Substitutions in a minibinder against a bacterial YbaK domain protein

The target is a bacterial YbaK/aminoacyl-tRNA synthetase-associated domain-containing protein.

Target sequence: MALYSLLDRLVIPYQRFDHPPVFTCEEASQLLPDLPAARTKNLFLRDPKSERLFLVVTPQESRVDLKALAAKLGVKRLSFGSPERLHAALGLTPGAVTLLAMVRDTEQAVELVVDEQVWQAEQVQCHPLVNTATLLIRLDDVRRLLTHLGREATVMILPVLAE

Starting binder sequence: SKFDPYYLYFKAQAEAAGQTDDYLVDALEVGLKEMAKANGVDLKEIDDLAKEMFKSKSLEQIIEILRKFFKRLADQQ

The predicted pose of the binder on its target:
């Protein structure tokens, strides 16, 4: 299902900023104006033992403790999901990892995990499935979108590494 | 070149998780194996590439190995 057709059907307003391709959160932050929206990093992770896949949305400044997160998720270990797995599960290319990819997870293969700080923000910055644009969307509307998709986010205080 | 998006993907993941260069190298090796398998590269060639990366003394050397590999894959497509 096309992302923008779904946003239109659900009457979800957004602001769109077009920019050159970005591959890191730092690069994206330097191309965008200072906006009243949570800036995030998106991790695509896998537990090799169970083959469970996770999309983890964290504040841009946070450094997630993967060992502690594995324990909180009830898995033995977390590793980075490969670009091939990212494409197979979410139809994304490198640099475009985004919570909006849940619209493409028709097999419900990827567990969405969101930091409480991000979940409680008024607005979030996220890629619209491409790394050449950024949307500002209200978190209330992200929650409406997820409900429409029959998906739930696991919300937690993500464990972080000390400075 | 298809290498840059591949490398920057893992670099962004490692930075978001506060990982050291060693973790980035490990992630690049795992991703290389999965990518090579998906493109029909022989398992022995994959093992040889992984050994070459393991013997490398710097991230720059590993990047060059991967860049050459991605160029070869692009030429085959």
């Amino acid at each position: 299902m096309a992302l923008y057709s779904l946003l239109d059907r659900l009457v979800i307003p957004y602001q769109r900023f077009d920019h050159p391709p970005v591959f890191t959160c730092e690069e994206a932050s330097q191309l965008l104006p200072d906006l009243p929206a949570a800036r995030t990093k998106n991790l695509f992770l896998r537990d090799p033992k169970s083959e469970r896949l996770f999309l983890v949305v964290t504040p841009q400044e946070s450094r997630v403790d993967l060992k502690a997160l594995a324990a909180k998720l009830g898995v033995k270990r977390l590793s980075f999901g490969s670009p091939e797995r990212l494409h197979a599960a979410l139809g994304l290319t490198p640099g475009a990892v985004t919570l909006l990819a849940m619209v493409r997870d028709t097999e419900q293969a990827v567990e969405l995990v969101v930091d409480e700080q991000v979940w409680q923000a008024e607005q979030v910055q996220c890629h619209p499935l491409v790394n050449t644009a950024t949307l500002l969307i209200r978190l209330d509307d992200v929650r409406r979108l997820l409900t429409h998709l029959g998906r739930e986010a696991t919300v937690m205080i993500l464990p972080v590494l000390a400075e | 070149s298809k290498f840059d998006p591949y490398y920057l993907y893992f670099k962004a993941q490692a930075e978001a998780a506060g990982q050291t260069d060693d973790y980035l190298v490990d992630a690049l090796e795992v991703g290389l194996k999965e990518m090579a398998k998906a493109n029909g590269v022989d398992l022995k060639e994959i093992d040889d590439l992984a050994k070459e990366m393991f013997k490398s003394k710097s991230l720059e050397q590993i990047i060059e190995i991967l860049r050459k590999f991605f160029k070869r894959l692009a030429d085959q497509q």

Every structure and every verdict on binding here comes from a computed prediction, not a measurement.

1. Problem: What does E15D, in the binder's first helix, do to the starting design? Solution: Predicted affinity is about unchanged. E15 only grazes target K41, while the shorter D15 hydrogen-bonds through its backbone to target R63. Binder G18 loses its own backbone bond to that arginine, so one contact seems to replace another. The starting design remains the current lead.

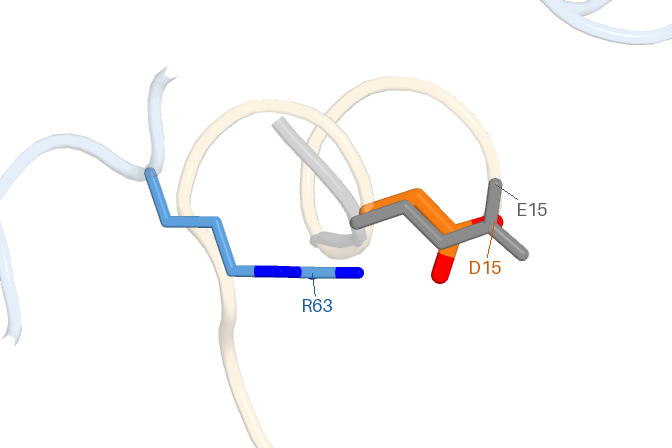
E15D beside target R63, with the old side chain gray, the new one orange and the target's residue blue. Throughout, dashed lines are the polar contacts of just the one model drawn; some don't hold up in repeat predictions, and the text doesn't count them.

2. Problem: How does D26E, in the second helix, fare? Solution: The variant ranks about the same and is not kept. D26 has no stable contact with the target, whereas the longer glutamate reaches target R77 to form a salt bridge. Charge pairs open to water often contribute little, which may apply here.

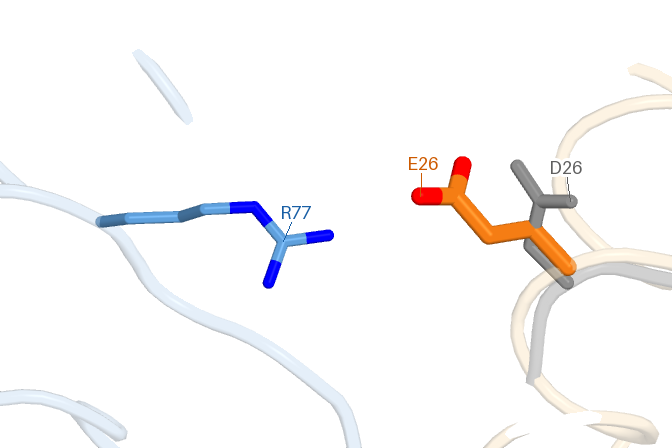
D26E with target R77.

3. Problem: What happens when F10W in the first helix accompanies E34F in the second? Solution: Predicted affinity decreases, and both are dropped. In the current lead, F10 rests against target F80 and P83, while E34 forms salt bridges with target R46 and R85 and a hydrogen bond to S82. The variant cannot be placed reliably. Phenylalanine cannot supply those polar bonds and tryptophan needs more room, so either substitution could be responsible.

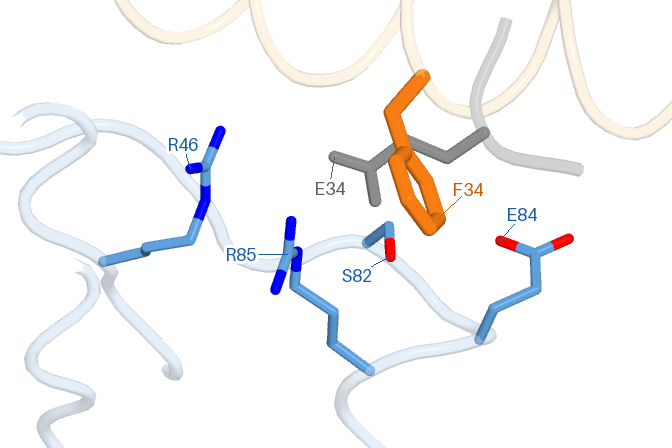
E34F with target R46, S82, E84 and R85.

4. Problem: Does M35L, in the second helix, alter the ranking? Solution: It ranks about level with the current lead, which stays. M35 only brushes target E84, so exchanging one hydrophobic side chain for another may matter little. The variant's placement is uncertain, leaving the leucine's contacts unknown.

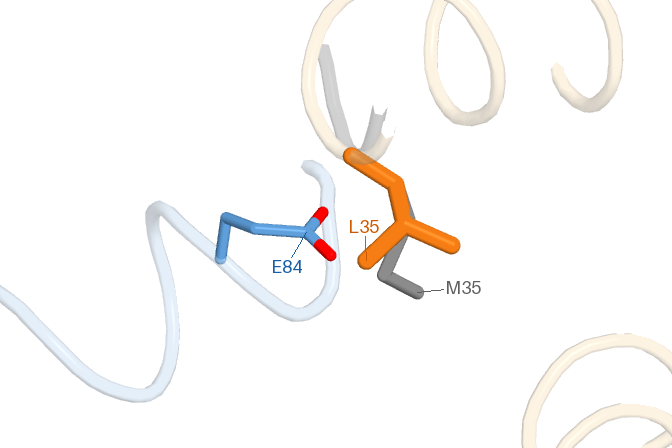
M35L with target E84.

5. Problem: What follows from Q13K and A14I in the first helix, with E34K in the second? Solution: The variant underperforms in silico and is discarded. Binder Q13 had hydrogen-bonded to the backbone of target N42 and F44, and both it and A14 lay against target F80. No dependable pose emerges for the variant. Lysine at 34 would face target R46 and R85 with a like charge, and lysine at 13 lacks glutamine's ability to both donate and accept hydrogen bonds. Both are plausible costs, but the three substitutions cannot be separated.

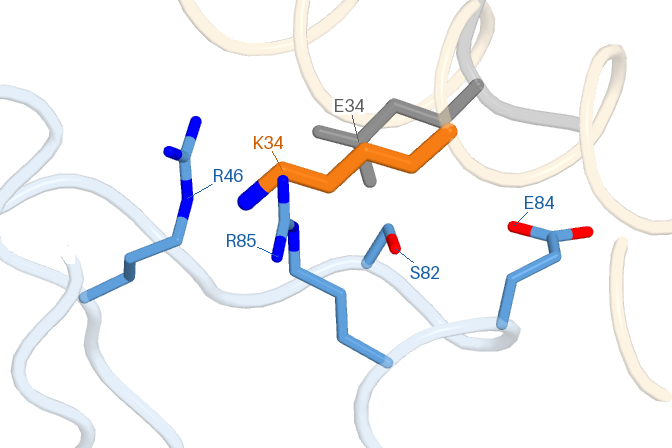
E34K, with the variant laid onto the earlier design's pose, beside target R46, S82, E84 and R85.

6. Problem: How does the first helix respond to F10V and A17E? Solution: The variant ranks worse, so the starting design stays. Binder F10 and A17 both touch target F80 in the current lead, and their replacements cannot be located with confidence. Valine offers less hydrophobic surface and glutamate would bring a charge near the target's ring, either of which might explain the decline.

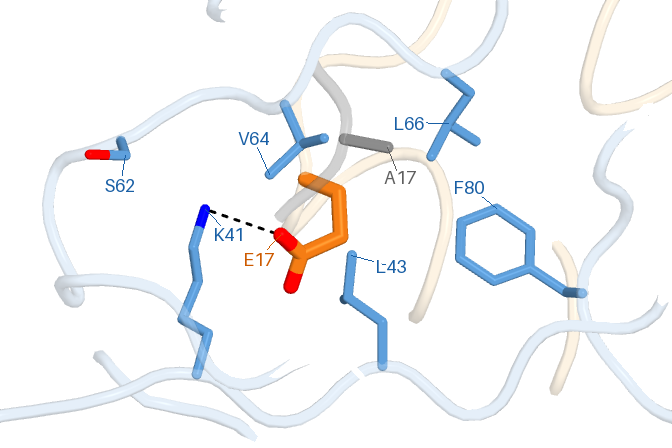
A17E among target K41, L43, S62, V64, L66 and F80.

7. Problem: What if E15D is paired with G18D, in the loop after the first helix? Solution: Predicted affinity increases greatly, and this variant becomes the current lead. D15 only skims target T24 and K41. D18 keeps glycine's backbone hydrogen bond to target R63 and adds packing and a salt bridge with the same arginine. Elsewhere, binder Y6 gains contact with target E84, including a hydrogen bond, and binder Y23 meets target K67, while binder F10 leaves target F80. Since E15D alone made little difference, G18D is the likelier cause, although the two may cooperate.

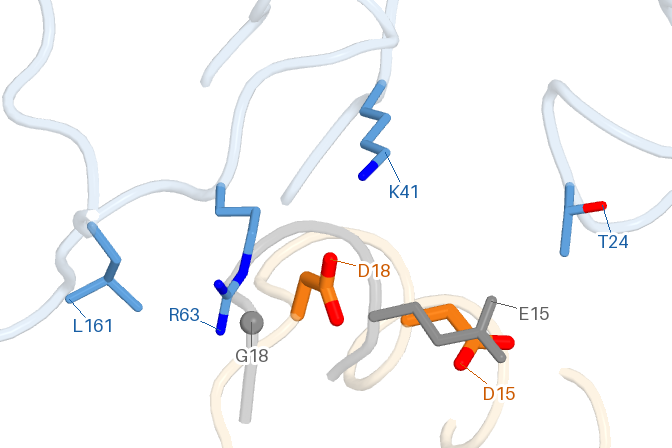
G18D and E15D with target T24, K41, R63 and L161.

8. Problem: What is the effect of V30T, in the second helix? Solution: Predicted affinity holds about steady, and valine is retained. V30 lies against target P48 and S79. Threonine, similar in shape but polar, keeps the S79 contact and hydrogen-bonds to target R77. Binder D18 also trades its salt bridge with target R63 for a backbone-to-backbone bond with target V64, suggesting that this salt bridge is replaceable.

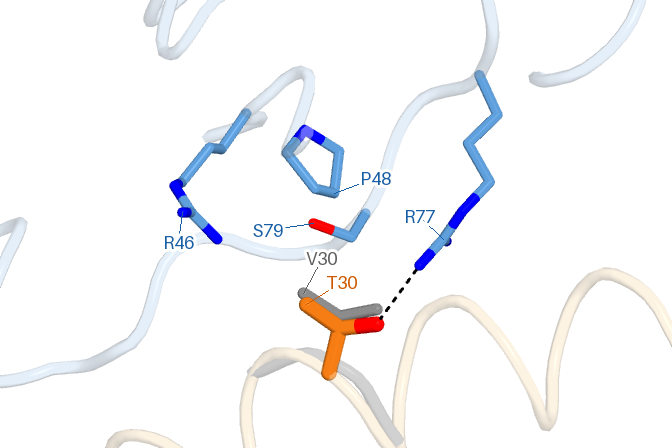
V30T with target R46, P48, R77 and S79.

9. Problem: How do D4N, P5R and Y6D, early in the first helix, perform together? Solution: The modelled interface improves, and all three pass into the current lead. Position 4 has no lasting target contact before or after. P5 touched target P94, whereas R5 lies against target F23. D6 keeps tyrosine's contact with target P83 but loses the hydrogen bond to E84 and puts a like charge near it. Meanwhile binder K2 gains a salt bridge to target E84, and binder E34 loses its packing against target R85. The new contacts may outweigh these costs, but no single substitution can be credited.

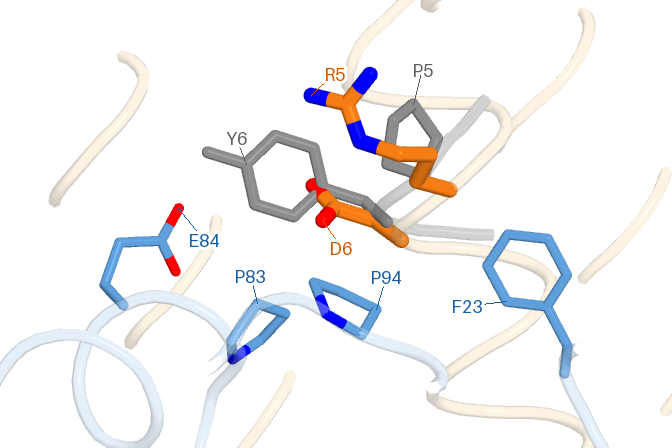
Y6D and P5R with target F23, P83, E84 and P94.

10. Problem: Where does D22E, in the second helix, leave the design? Solution: It ranks about the same and is not adopted. Neither acid makes a consistent contact with the target, so adding a methylene while keeping the charge presumably changes little at the interface.

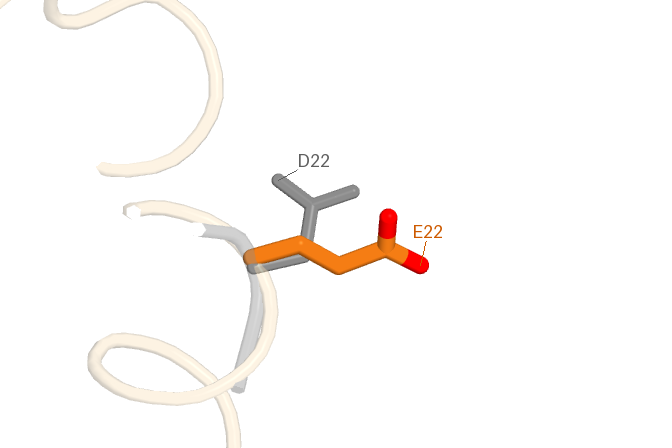
D22E, with no target residue close enough to be drawn.

11. Problem: What comes of A14L, in the first helix? Solution: The variant outperforms the current lead in silico and replaces it. A14 had only marginal contact with target F80, while leucine settles against the ring, probably filling space that alanine left open. Binder A16 gains a backbone hydrogen bond to target K41, binder Q19 bonds to the backbone of target V64, and binder E34 again leans on target R85. In exchange, A16 loses its backbone bond with target V64, and binder A17 parts from target L66 and F80.

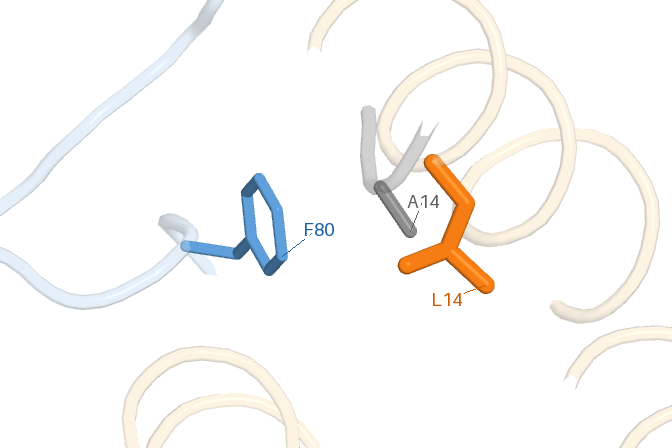
A14L with target F80.

12. Problem: What do K2F and K11D in the first helix do alongside M35I in the second? Solution: Predicted affinity decreases sharply, and none is kept. In the current lead, K2 pairs with target E84, K11 grazes target T24, and M35 rests on target P83. The variant has no trustworthy pose. Phenylalanine cannot form the salt bridge, and aspartate and isoleucine suit helices less well than the residues they replace, but the cause remains unresolved.

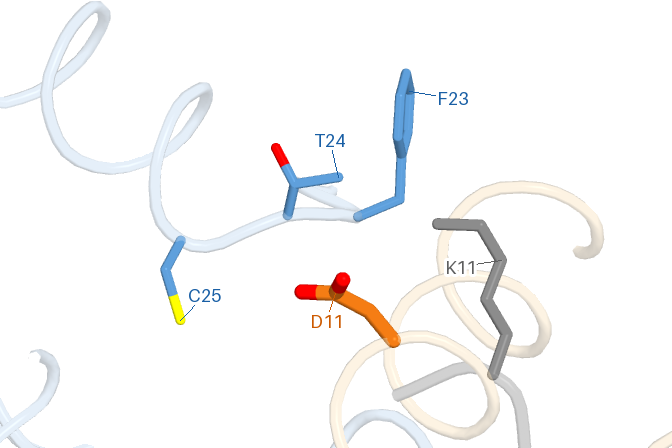
K11D with target F23, T24 and C25.

13. Problem: How does a variant with K2R and F10M in the first helix and L24R in the second compare? Solution: It ranks worse and is set aside. R2 preserves the salt bridge to target E84. However, F10 had touched target P83 and L24 had touched target F80, and neither replacement holds a steady contact. Binder Q13 also loses its bond to the backbone of target N42, among other rearrangements. The lost hydrophobic packing is a likely cost, which new backbone bonds from binder L14 and D15 to target R63 and K41 apparently do not repay.

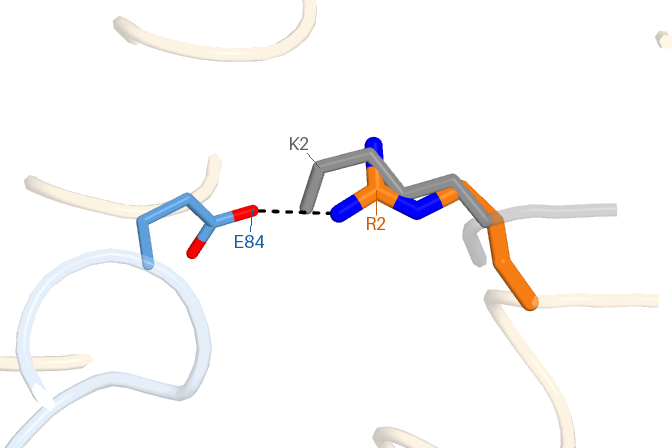
K2R with target E84.

14. Problem: What results from R5M in the first helix with L24D in the second? Solution: The modelled interface deteriorates, so the current lead stands. R5 only brushes target P94 in that design, while methionine lies against both target F23 and P94. Aspartate at 24, though, scarcely reaches target L66 and F80, where leucine sat against F80. Binder Q13 and Q19 also lose their bonds to the backbone of target N42 and V64. Both charged replacements of L24 come in poorer variants, suggesting a hydrophobic preference, although neither is tested alone.

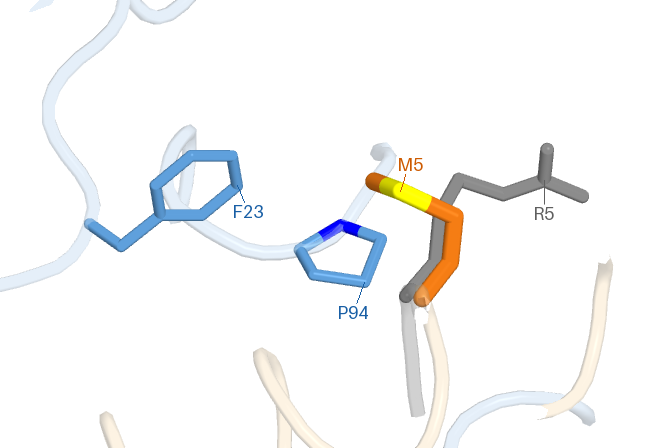
R5M with target F23 and P94.

15. Problem: What does Y7F in the first helix do together with F54K in the third? Solution: Predicted affinity is essentially unchanged, and neither is carried forward. Neither position engages the target steadily, before or after, which may explain the result. Binder A17 gains contact with target F80 as binder A27 loses it, and binder M35 leaves target P83, with no evident net effect.

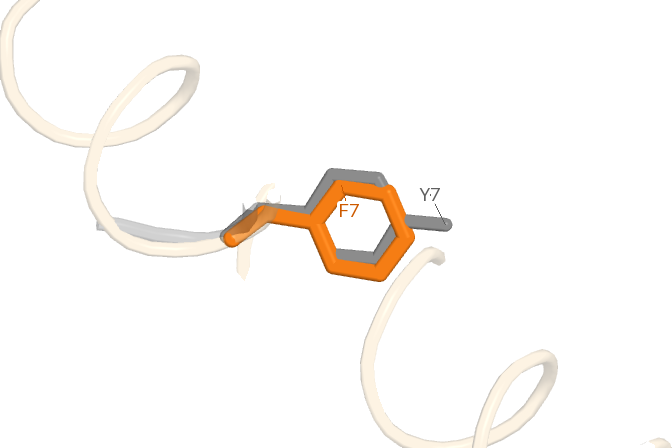
Y7F, with no target residue near enough to show.

16. Problem: How do Q13F in the first helix and D26Q and G31V in the second turn out? Solution: The variant ranks far worse and is rejected. F13 contacts target L43, L45 and F80, but its side chain cannot make glutamine's hydrogen bonds to the backbone of target N42 and F44. Position 26 still only grazes target R77. V31 presses against target F80 and S82, which glycine hardly touched. The binder shifts, losing the backbone bond between its A27 and target F80 and the hydrogen bond from its E34 to target S82. Lost polar anchoring at 13, crowding at 31, or both could account for this.

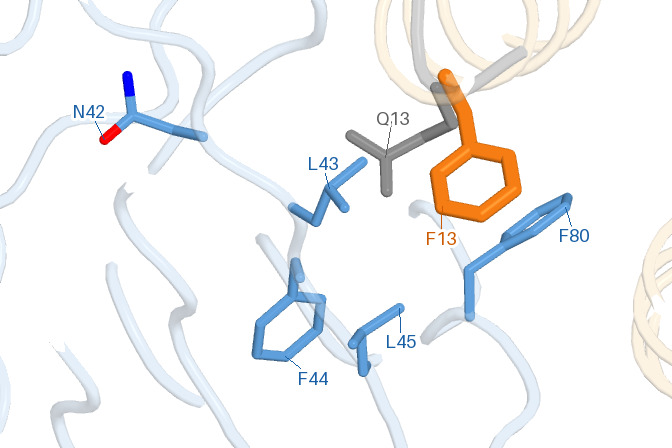
Q13F with target N42, L43, F44, L45 and F80.

17. Problem: What happens when Y7F is combined with L43I in the binder's third helix? Solution: The variant performs about like the current lead in silico and is not kept. Neither the old nor the new side chains have a stable target contact. Binder Q13 loses its bond to the backbone of target N42, so that loss alone seems tolerable.

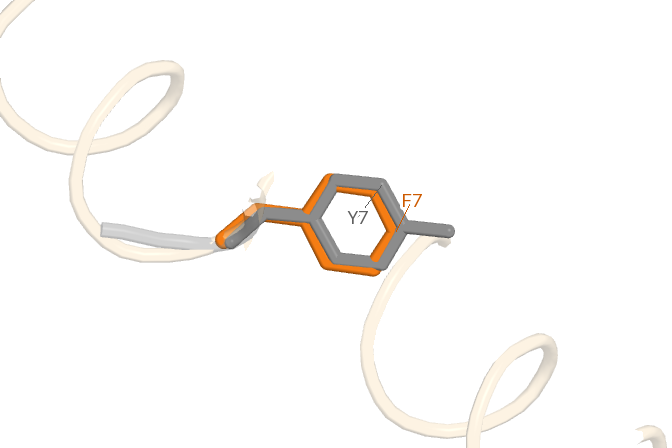
Y7F, without any target residue in drawing range.

18. Problem: What is the outcome of L14D in the first helix plus L28F in the second? Solution: Predicted affinity decreases steeply, and both leucines are retained. Each sits against target F80 in the current lead, and the variant cannot be positioned with confidence. Aspartate would put a charge into this hydrophobic cluster, while phenylalanine might overfill it. Their separate effects are unknown.

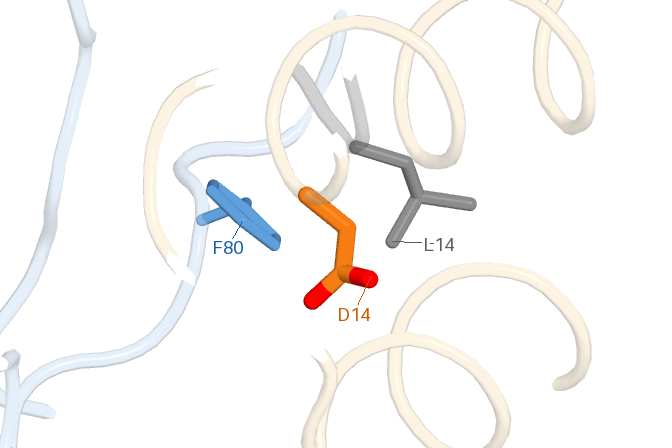
L14D with target F80.

The best design overall is variant 11, which carries D4N, P5R, Y6D, A14L, E15D and G18D and ranks far better than the start, with a confidently predicted interface.

Final binder sequence: SKFNRDYLYFKAQLDAADQTDDYLVDALEVGLKEMAKANGVDLKEIDDLAKEMFKSKSLEQIIEILRKFFKRLADQQ

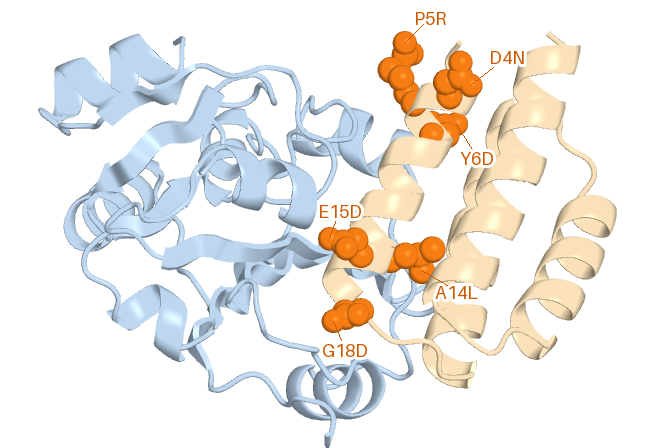
The whole final complex, with the target pale blue, the binder pale orange and the side chains that differ from the start as orange spheres.

The predictions favor a binder that surrounds target F80 with aliphatic side chains: leucines at 14, 24 and 28, and alanine at 27, whose backbone also bonds to that residue. Leucine at 14 has the most direct support, since it increases predicted affinity as a single substitution. Nearby, binder F10 and M35 cover target P83. Binder Y9, never varied, spreads across target G81, S82, P83, L86 and P94.

Around this core, the models favor matched polar groups: glutamine at binder position 13 for the backbone of target N42 and F44, aspartate at 18 beside target R63, glutamate at 34 for target R46, S82 and R85, and a positive side chain at 2 for target E84.

The predictions argue against charges at binder positions facing target F80, against losing Q13, E34 or F10, and against added bulk at 31, although each warning rests on variants with several substitutions. The changes tried at binder positions 7, 22, 26, 30, 43 and 54 leave predicted affinity about where it was, even when they add a salt bridge or a hydrogen bond.